An antibody against a GFA family protein, swap by swap

The starting design is an antibody Fv, a pair of heavy and light variable domains, that sits across several loops and strand residues of its target, a GFA family protein from Pseudomonadota. Every structure and every verdict on binding here is computed rather than measured.

Target sequence: MTLEGGCQCGAVRYRISGRPFHLTLCHCEICRRVSGAPAVAWFSVAVAAFSILQGSPQRYRSSETATRSFCANCGTQLTFKADDLDEIDVTTCSLDSPDPMPPEDQTFVRSRLGWFQGLDRLPEHDGARTTALVTTASAALSLRDGADSAPSSI

Starting design: VH: QVQLVQSGAEVKKPGSSVKVSCKASGYTYDRQTISWVRQAPGQGLEYLGYILFNNDGTNYNDKFKGRVTITADKSTSTAYMELSSLRSEDTAVYYCARNTTLLSGKLVFVWGQGTMVTVSS VL: DVVMTQSPLSLPVTLGQPASISCRSSQSLLDSDGDTQLYWFQQRPGQSPRRLIYKASTRDSGVPDRFSGSGSGTDFTLKISRVEAEDVGVYYCMQRVQFNRTFGQGTKLEIK

Here is the predicted structure of the unmutated complex.
């Protein structure tokens, strides 16, 4: 079984050559802070099954016993590895195809943001938020701007 | 609070196989590696290999190529090491050792009590 | 295989005095993560081994602070600042830079 992934900018690429396990959504405070996200999806593989194909991720020692890696050019979080263990965690969303890899559980829910569980009740926009026109004139045109999704999606 | 309990001593004839068990007691889940190390009488430590307990991924010392098999049974929290085609040189105490992470994030490395395997004709 | 060489192999020490054990590897123990993958173990007579030091210099939980590890690259040292009677045993270094871990020959520490 072989999976590939990397950072958003393409500078770092990796390959997974073994069976993924421990697919989880992590709510720990460190995961939230280093990513700027309310939670991070991870999967684990044996260290022997993880290889860098291109580039060199930068490292951050996030605790006494663990190190995270990320792309220094674009900031994409890539791995977490505890000292002395023979497994490595990889961010699910750094895979080229993350959708087939859904979390199987959630971890560190004692640190989960209180509002995380109500997200499905929020209003949804199919793309970027649009501003309603608040004019009597239909000046029509400038409506266009369904906005470039790239800036809104970062 | 984690303890590793190994199976009892064995006496084997050359050419046979031995299977040693290593059962974890207490709380032990999530991130763990079980390693096997042996020590011949009066000699030093020699690494055999490891298993990722929940993934069954293994790596072996090439010296034992084809003779050692390490397995795990998650339902009983037990790892096994089987050594085949035994020779008198395989007489040793066989240890299991376990790396795991506590809920606090601290790494723990514990050894089993050892299992004496004697190979004699 | 990475060859690990310890010296001395036998180390008689007077109680209360310091002890020093050397370990040399046939290649660098610095891994791609920037960590030095060297362990020290203690084996008291009749007992299973016990880890003292990992990553060359980090003491394991419950290890007295009289034990310290140092070194980098290929040359490493375990020091005991004041030897106590309970420190009798054999000390092993081990490399974890390769998946096939290898040990030094052991250093037997004895009280004179």
């Amino acid at each position: 079984m072989t999976l590939e992934g990397g950072c958003q900018c393409g500078a770092v690429r990796y390959r997974i050559s073994g069976r993924p396990f421990h697919l989880t959504l992590c709510h720990c405070e460190i995961c939230r802070r280093v990513s700027g996200a309310p939670a991070v999806a991870w999967f684990s593989v044996a260290v022997a099954a993880f290889s860098i194909l291109q580039g060199s991720p930068q490292r951050y020692r996030s605790s006494e016993t663990a190190t995270r890696s990320f792309c220094a050019n674009c900031g994409t979080q890539l791995t977490f590895k505890a000292d002395d263990l023979d497994e490595i965690d990889v961010t699910t969303c750094s895979l080229d195809s993350p959708d087939p890899m859904p979390p199987e559980d959630q971890t560190f829910v004692r640190s989960r943001l209180g509002w995380f569980q109500g997200l499905d009740r929020l209003p949804e926009h199919d793309g970027a938020r649009t501003t309603a026109l608040v004019t009597t004139a239909s000046a029509a045109l400038s409506l266009r701007d369904g906005a470039d999704s790239a800036p809104s999606s970062i | 609070q984690v303890q590793l309990v190994q199976s009892g001593a064995e006496v084997k004839k050359p050419g046979s196989s031995v299977k040693v068990s290593c059962k974890a007691s207490g709380y032990t889940y999530d991130r763990q590696t079980i390693s096997w190390v042996r020590q011949a009488p009066g000699q030093g430590l020699e690494y055999l290999g490891y298993i990722l307990f929940n993934n069954d991924g293994t790596n072996y010392n090439d010296k034992f190529k084809g003779r050692v098999t390490i397995t795990a049974d998650k339902s009983t929290s037990t790892a096994y090491m089987e050594l085949s085609s035994l020779r008198s040189e395989d007489t040793a105490v066989y240890y299991c050792a376990r790396n795991t992470t506590l809920l606090s994030g601290k790494l723990v490395f514990v050894w089993g009590q050892g299992t004496m395997v004697t190979v004699s004709s | 295989d990475v060859v690990m060489t310890q010296s001395p192999l036998s180390l008689p020490v007077t109680l209360g005095q310091p002890a020093s054990i050397s370990c040399r590897s046939s290649q660098s123990l610095l891994d791609s993560d920037g960590d030095t993958q060297l362990y020290w173990f203690q084996q008291r007579p009749g007992q299973s081994p016990r880890r003292l030091i990992y990553k060359a210099s980090t003491r394991d939980s419950g290890v007295p602070d009289r034990f310290s590890g140092s070194g980098s690259g290929t040359d490493f040292t375990l020091k005991i600042s004041r030897v106590e009677a309970e420190d009798v045993g054999v000390y092993y270094c081990m490399q974890r830079v390769q998946f096939n871990r290898t040990f030094g020959q052991g250093t037997k520490l004895e009280i004179k």

Numbering runs sequentially along each chain, and antibody residues are marked heavy or light. Both chains meet over the target's acidic loop, D83 to D86. Light K55 forms a salt bridge with target D83, light R51 with D84, and light R96 and R101 with D86, while heavy L107 rests on target L85. Heavy R31 pairs with target E87 and D89. On the flanks, the second heavy binding loop reaches target R19, F21 and H22, and the first light loop meets target R59 and R61.

The first step is light R96K, a variant one would expect to bind about as tightly as the start. In the third light loop, arginine hydrogen-bonds to the backbone of target D84 and L85 and pairs with D86. Lysine keeps the D84 backbone bond and pairs with both aspartates, so retaining the positive charge may be enough. The start remains the best design so far, since ties are not carried forward.

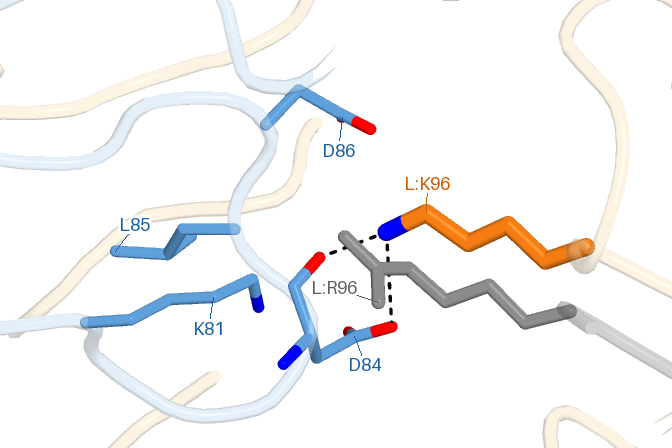
Light R96K beside target K81, D84, L85 and D86, with the old side chain gray, the new one orange and target residues blue. The close-ups each come from a single predicted structure, whose polar contacts are dashed; some don't hold up in repeat predictions, and the text doesn't count them.

Carrying light G34Y, the binder is predicted to attach with about equal firmness. Glycine in the first light loop only grazes target R59, whereas tyrosine lies against it. Small contact gains and losses on the heavy chain accompany the change, and glycine stays.

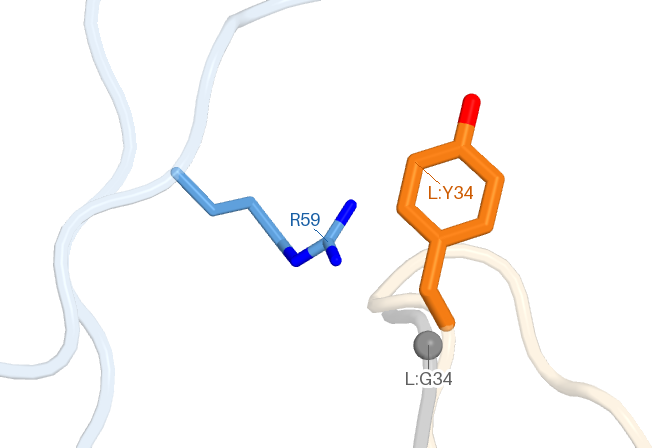
Light G34Y beside target R59.

As for heavy G57Y with heavy T101I, the binder ends up binding better in the prediction. Glycine in the second heavy loop has no steady partner, but tyrosine covers target A46 and A48. In the third heavy loop, isoleucine settles against target L85, which threonine hardly reaches. Both plausibly bury more nonpolar surface, though neither can be credited alone. Both are carried forward.

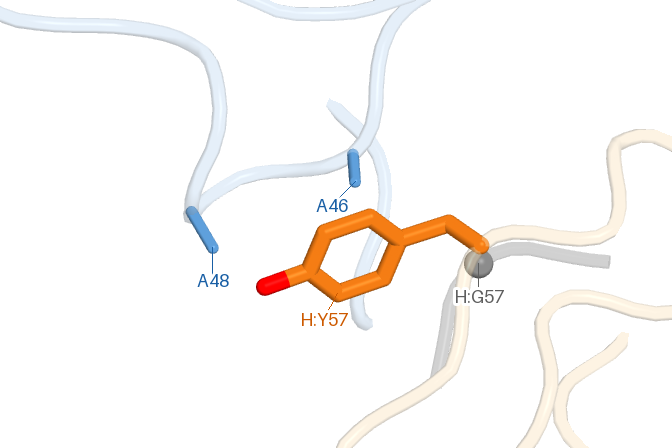
Heavy G57Y beside target A46 and A48.

Next is heavy N55T, and predicted affinity is maintained. Asparagine in the second heavy loop touches target F21 and hydrogen-bonds to the R19 backbone. Threonine keeps only the F21 contact, while heavy D56 gains a salt bridge with target R19 that may compensate. Asparagine stays.

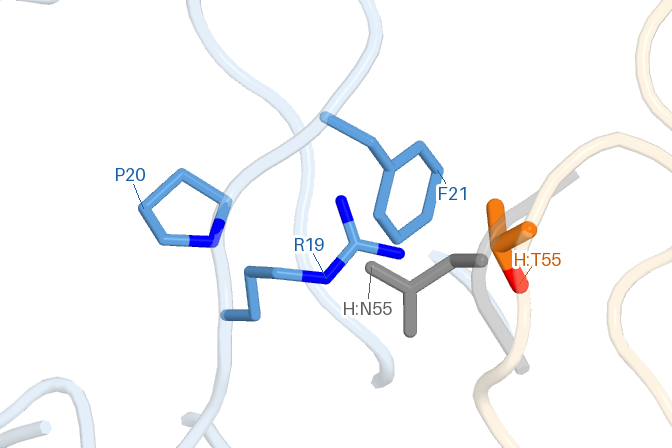
Heavy N55T beside target R19, P20 and F21.

In this model, light R96D appears to leave the binder far worse at binding. Arginine engages target D84, L85 and D86, but the variant cannot be placed reliably, so its contacts are unknown. A negative charge facing this acidic loop would probably be repelled, which fits the earlier tolerance of lysine. The swap is dropped.

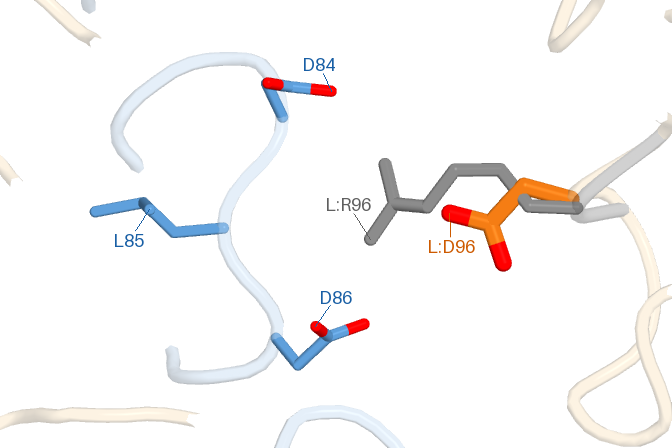
Light R96D, laid onto the earlier design's pose, beside target D84, L85 and D86.

Light D33L comes next, with binding predicted to be tighter than in the best design so far. Aspartate in the first light loop offers just a backbone hydrogen bond to target R59. Leucine preserves it and nestles against target F50, K81 and I88, suggesting that a nonpolar side chain suits this patch. Elsewhere, hydrogen bonds appear from heavy N99 to target D86 and from the light G34 backbone to target R59. Leucine is carried forward.

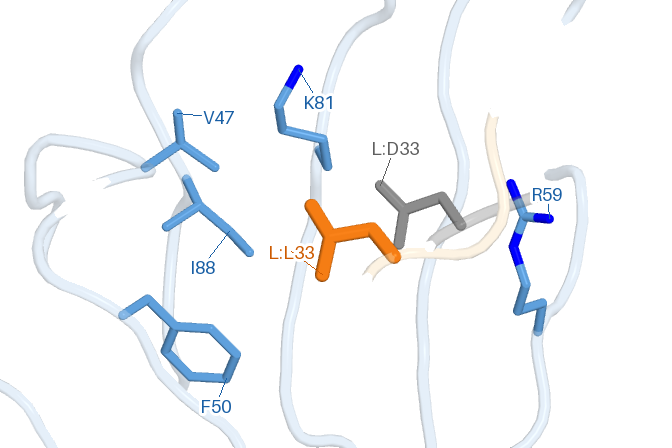
Light D33L beside target V47, F50, R59, K81 and I88.

One would expect the variant with heavy T100V and heavy I101M to bind more weakly than the best design so far. In the third heavy loop, valine loses threonine's faint touch on target L85, while methionine contacts L85 as isoleucine does. The hydrogen bond from heavy N99 to target D86 disappears, perhaps through a shift in the loop. The two effects cannot be separated, and neither swap is kept.

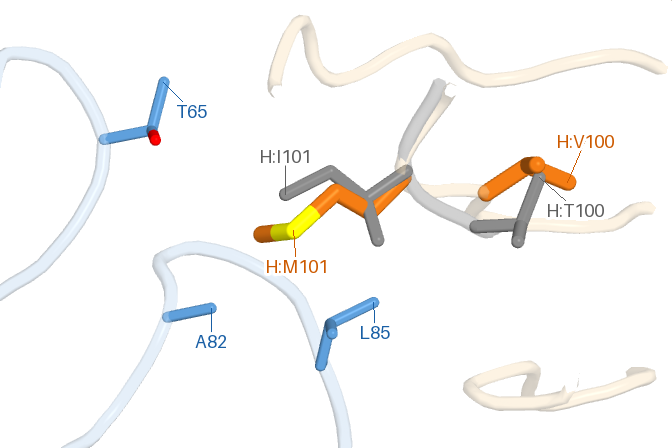
Heavy T100V and I101M beside target T65, A82 and L85.

Carrying heavy L52I and light R101H, the binder is expected to hold about as firmly as before. In the second heavy loop, isoleucine keeps leucine's contacts with target A46 and D86 and trades F21 for E87. In the third light loop, histidine gives up arginine's salt bridge with target D86 and finds no steady partner. That bridge seems dispensable in this pairing, possibly because D86 has other partners. Neither swap is kept.

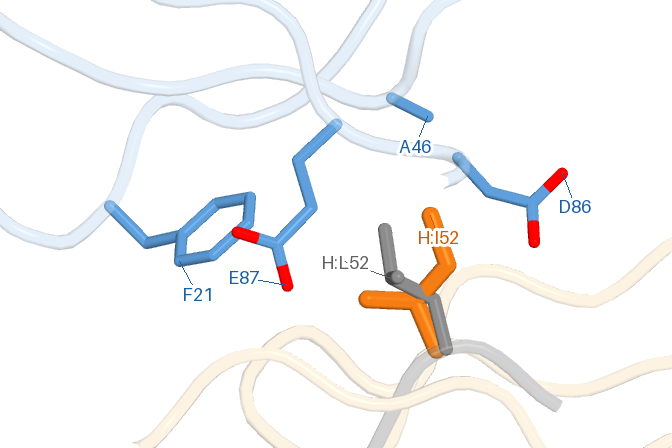
Heavy L52I beside target F21, A46, D86 and E87.

As for heavy L107V with light R96F, the modelled binder ends up binding far worse. Leucine in the third heavy loop spans target T65, D83 and L85, while the shorter valine meets only D84. Phenylalanine lies against target D86 but loses arginine's backbone bonds to D84 and L85 and its salt bridges with D84 and D86. A cost for losing that charge fits the earlier steps, although valine may share the blame. Both are dropped.

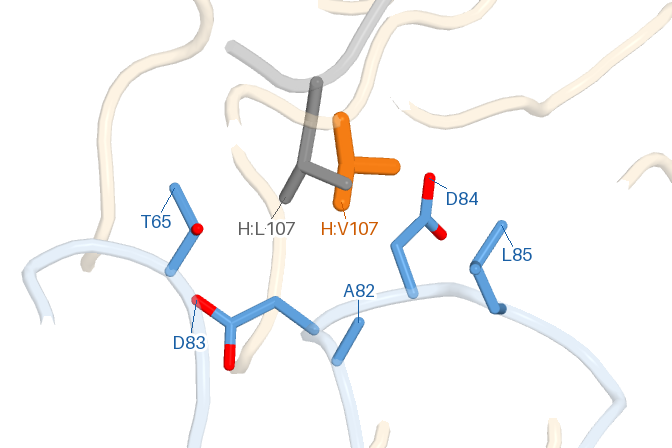
Heavy L107V beside target T65 and A82 to L85.

The next swap is heavy N55Y, and computed affinity holds about level. Tyrosine gives up asparagine's hydrogen bonds with target R19, stays against F21, and adds contact and a hydrogen bond with H22. This looks like an even trade, and asparagine, threonine and tyrosine all share the F21 contact. Asparagine stays.

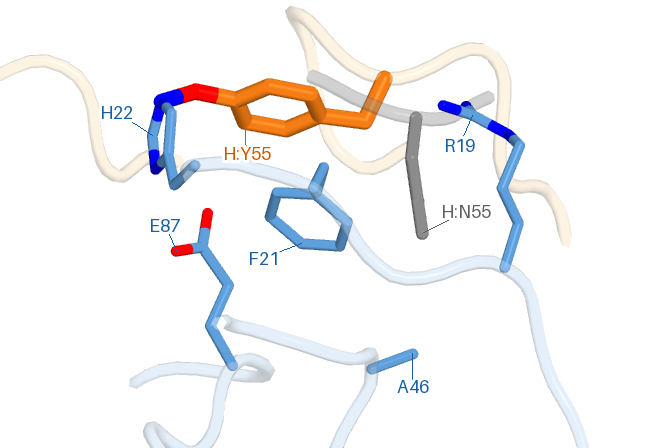
Heavy N55Y beside target R19, F21, H22, A46 and E87.

In this model, light D35Q appears to make the binder worse at binding. Aspartate in the first light loop forms a salt bridge with target R59, though it also sits near the like charge of D83. Neutral glutamine merely brushes target R61, T67 and D83. The bridge is apparently worth more than relief from that repulsion, and aspartate stays.

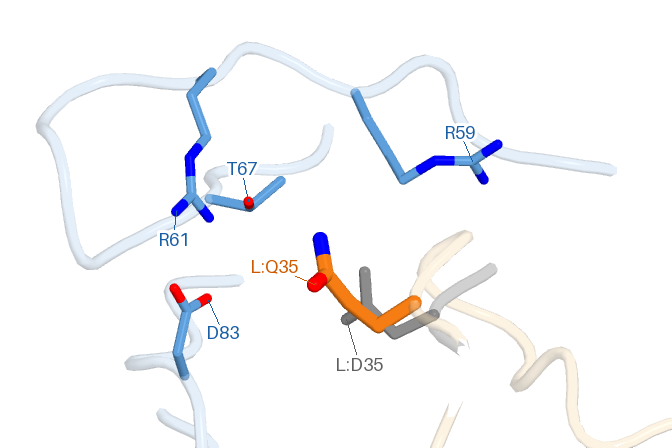
Light D35Q beside target R59, R61, T67 and D83.

Light F99E follows, and is predicted to bind more tightly than the best design so far. By this stage, phenylalanine in the third light loop has no steady target contact, whereas glutamate rests against target A48. Heavy N54 gains a hydrogen bond to target E87, and heavy Y50 loses contact with target D86. Glutamate forms no salt bridge, so the contacts do not explain why an acid suits this spot. It is carried forward.

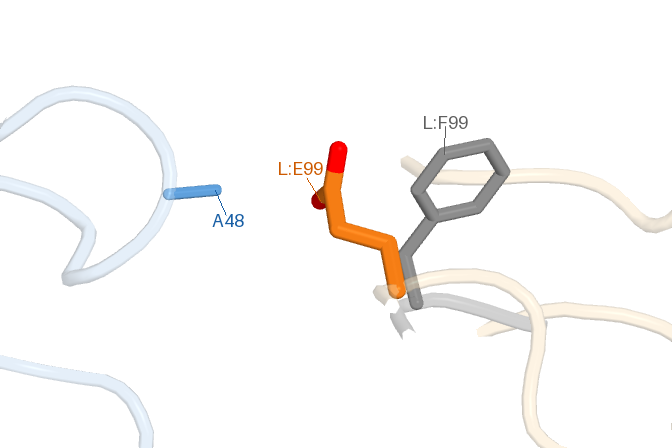
Light F99E beside target A48.

One would expect the light Y54E variant to bind more weakly than the best design so far. This framework tyrosine leans on target D83. Glutamate touches D84 instead and brings a negative charge close to both aspartates, making repulsion the likely cost. The bond from heavy N54 to target E87 also goes. Tyrosine stays.

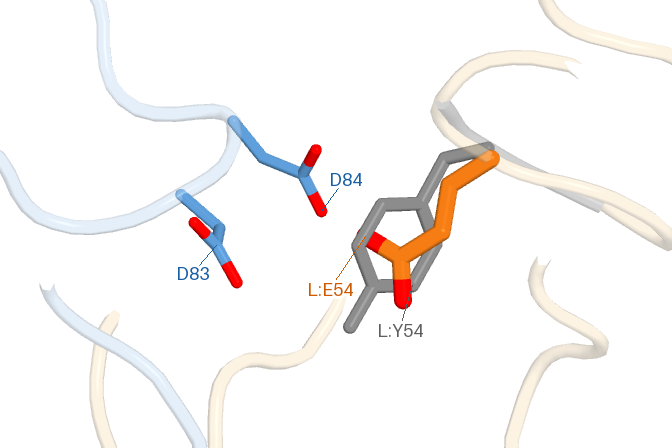
Light Y54E beside target D83 and D84.

Carrying heavy T33E and light D35E, the binder is predicted to attach far less firmly. Threonine in the first heavy loop hydrogen-bonds to target D86, while glutamate bonds to that residue's backbone and puts acid beside acid. Light E35 preserves the salt bridge with target R59. Elsewhere, heavy D30 and N54 lose their hydrogen bonds to target H22 and E87. The heavy swap is the likelier culprit, but it is not tested alone. Both are dropped.

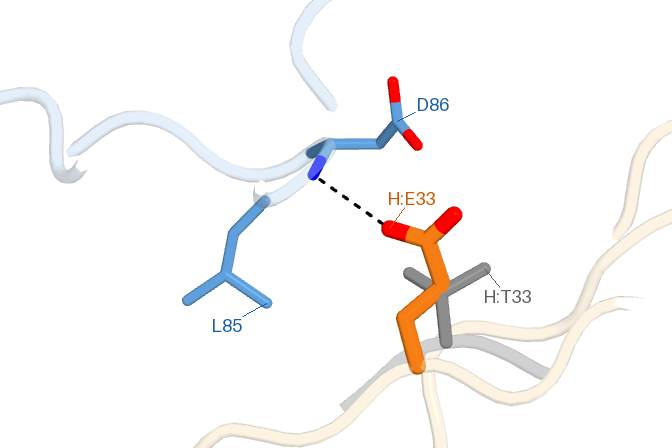
Heavy T33E beside target L85 and D86.

As for heavy L52R, predicted binding ends up far worse. Leucine fits against target F21, A46, D86 and E87. Arginine still touches F21 and A46, bonds to the D86 backbone and even forms a salt bridge with E87. Its neighbours suffer, however: heavy N54 and N55 lose hydrogen bonds to target E87 and R19, and heavy Y57 leaves target A46. The long, charged side chain may disturb a site that accommodates leucine or isoleucine. Leucine stays.

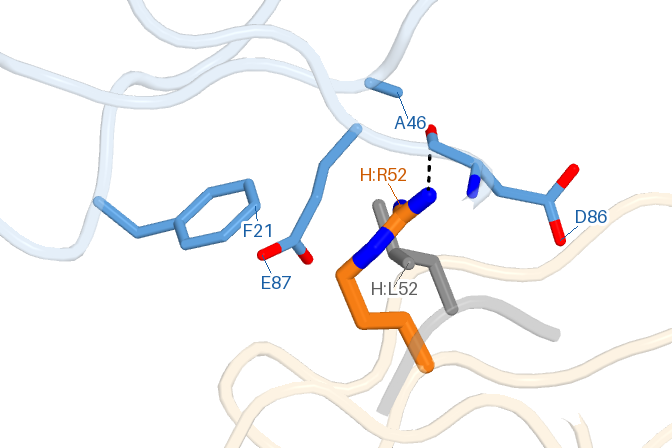
Heavy L52R beside target F21, A46, D86 and E87.

Next come heavy N54R and light D35Y, and predicted affinity worsens. In the second heavy loop, arginine keeps asparagine's contacts with target F21 and H22 but hydrogen-bonds to H22 in place of E87. Tyrosine exchanges the salt bridge with target R59 for contacts and hydrogen bonds with K81 and D83. Losing that bridge echoes light D35Q, though either swap could be responsible. Neither is kept.

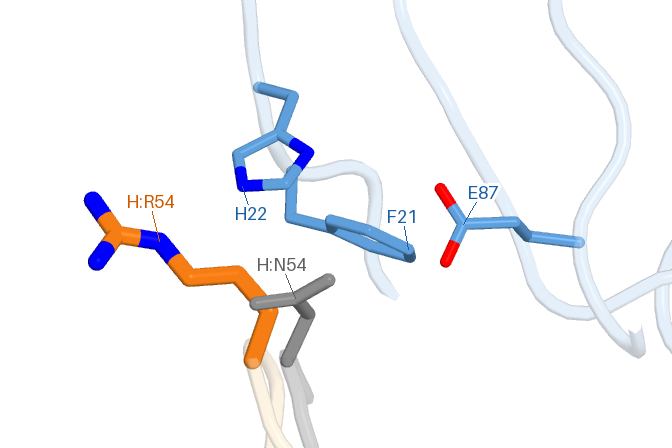
Heavy N54R beside target F21, H22 and E87.

In this model, heavy L107Y appears to leave the binder worse at binding. Tyrosine retains leucine's contacts with target T65, D83 and L85, adds A82 and D84, and hydrogen-bonds to the T65 and D83 backbone. Meanwhile heavy D30 loses contact with target H22, and heavy N54 with target F21 and H22. The larger ring may shift the antibody, gaining locally at the expense of that flank. Leucine stays.

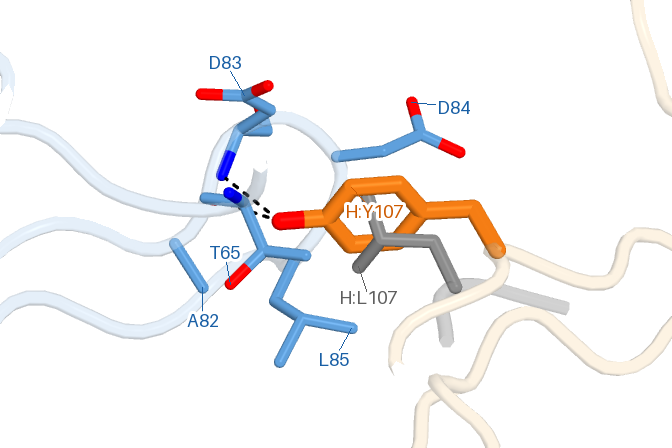
Heavy L107Y beside target T65 and A82 to L85.

The best design overall carries heavy G57Y, heavy T101I, light D33L and light F99E. It is predicted to bind far better than the start, and its interface is modelled with confidence.

Final design: VH: QVQLVQSGAEVKKPGSSVKVSCKASGYTYDRQTISWVRQAPGQGLEYLGYILFNNDYTNYNDKFKGRVTITADKSTSTAYMELSSLRSEDTAVYYCARNTILLSGKLVFVWGQGTMVTVSS VL: DVVMTQSPLSLPVTLGQPASISCRSSQSLLDSLGDTQLYWFQQRPGQSPRRLIYKASTRDSGVPDRFSGSGSGTDFTLKISRVEAEDVGVYYCMQRVQENRTFGQGTKLEIK

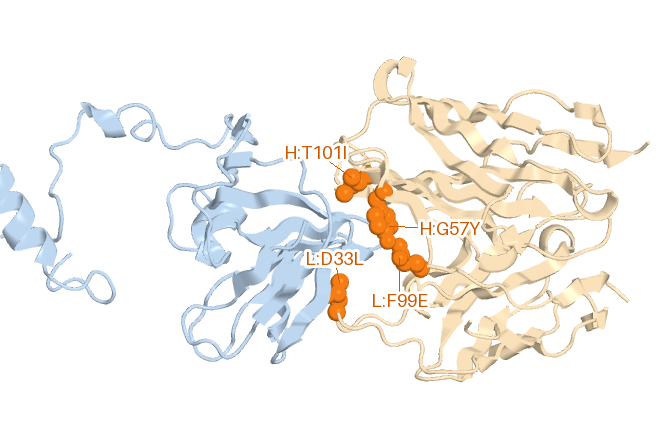
The whole final complex, with the target pale blue, the binder pale orange and side chains that differ from the start as orange spheres.

Against this target, the predictions favor positive charges and hydrogen-bond donors around the acidic loop. Light 96 does best with arginine or lysine, supported by light R51 and K55 and by heavy R31, which are never varied. Neutral heavy T33 and light Y54 suit the spots beside the aspartates, while target R59 favors an acidic partner at light 35.

Around that polar centre, the predictions favor well-fitted nonpolar contact: leucine at light 33 against target F50 and I88, leucine or isoleucine at heavy 52, leucine at heavy 107, and, as a pair, heavy Y57 over target A46 and A48 with heavy I101 on target L85. Glutamate is preferred to phenylalanine at light 99, while heavy 55 and light 34 tolerate the alternatives tried. The changes to avoid are new acids facing target D83, D84 or D86, loss of the salt bridges at light 96 or light 35, and larger side chains at heavy 52 or 107 that add contacts of their own while costing others across the interface.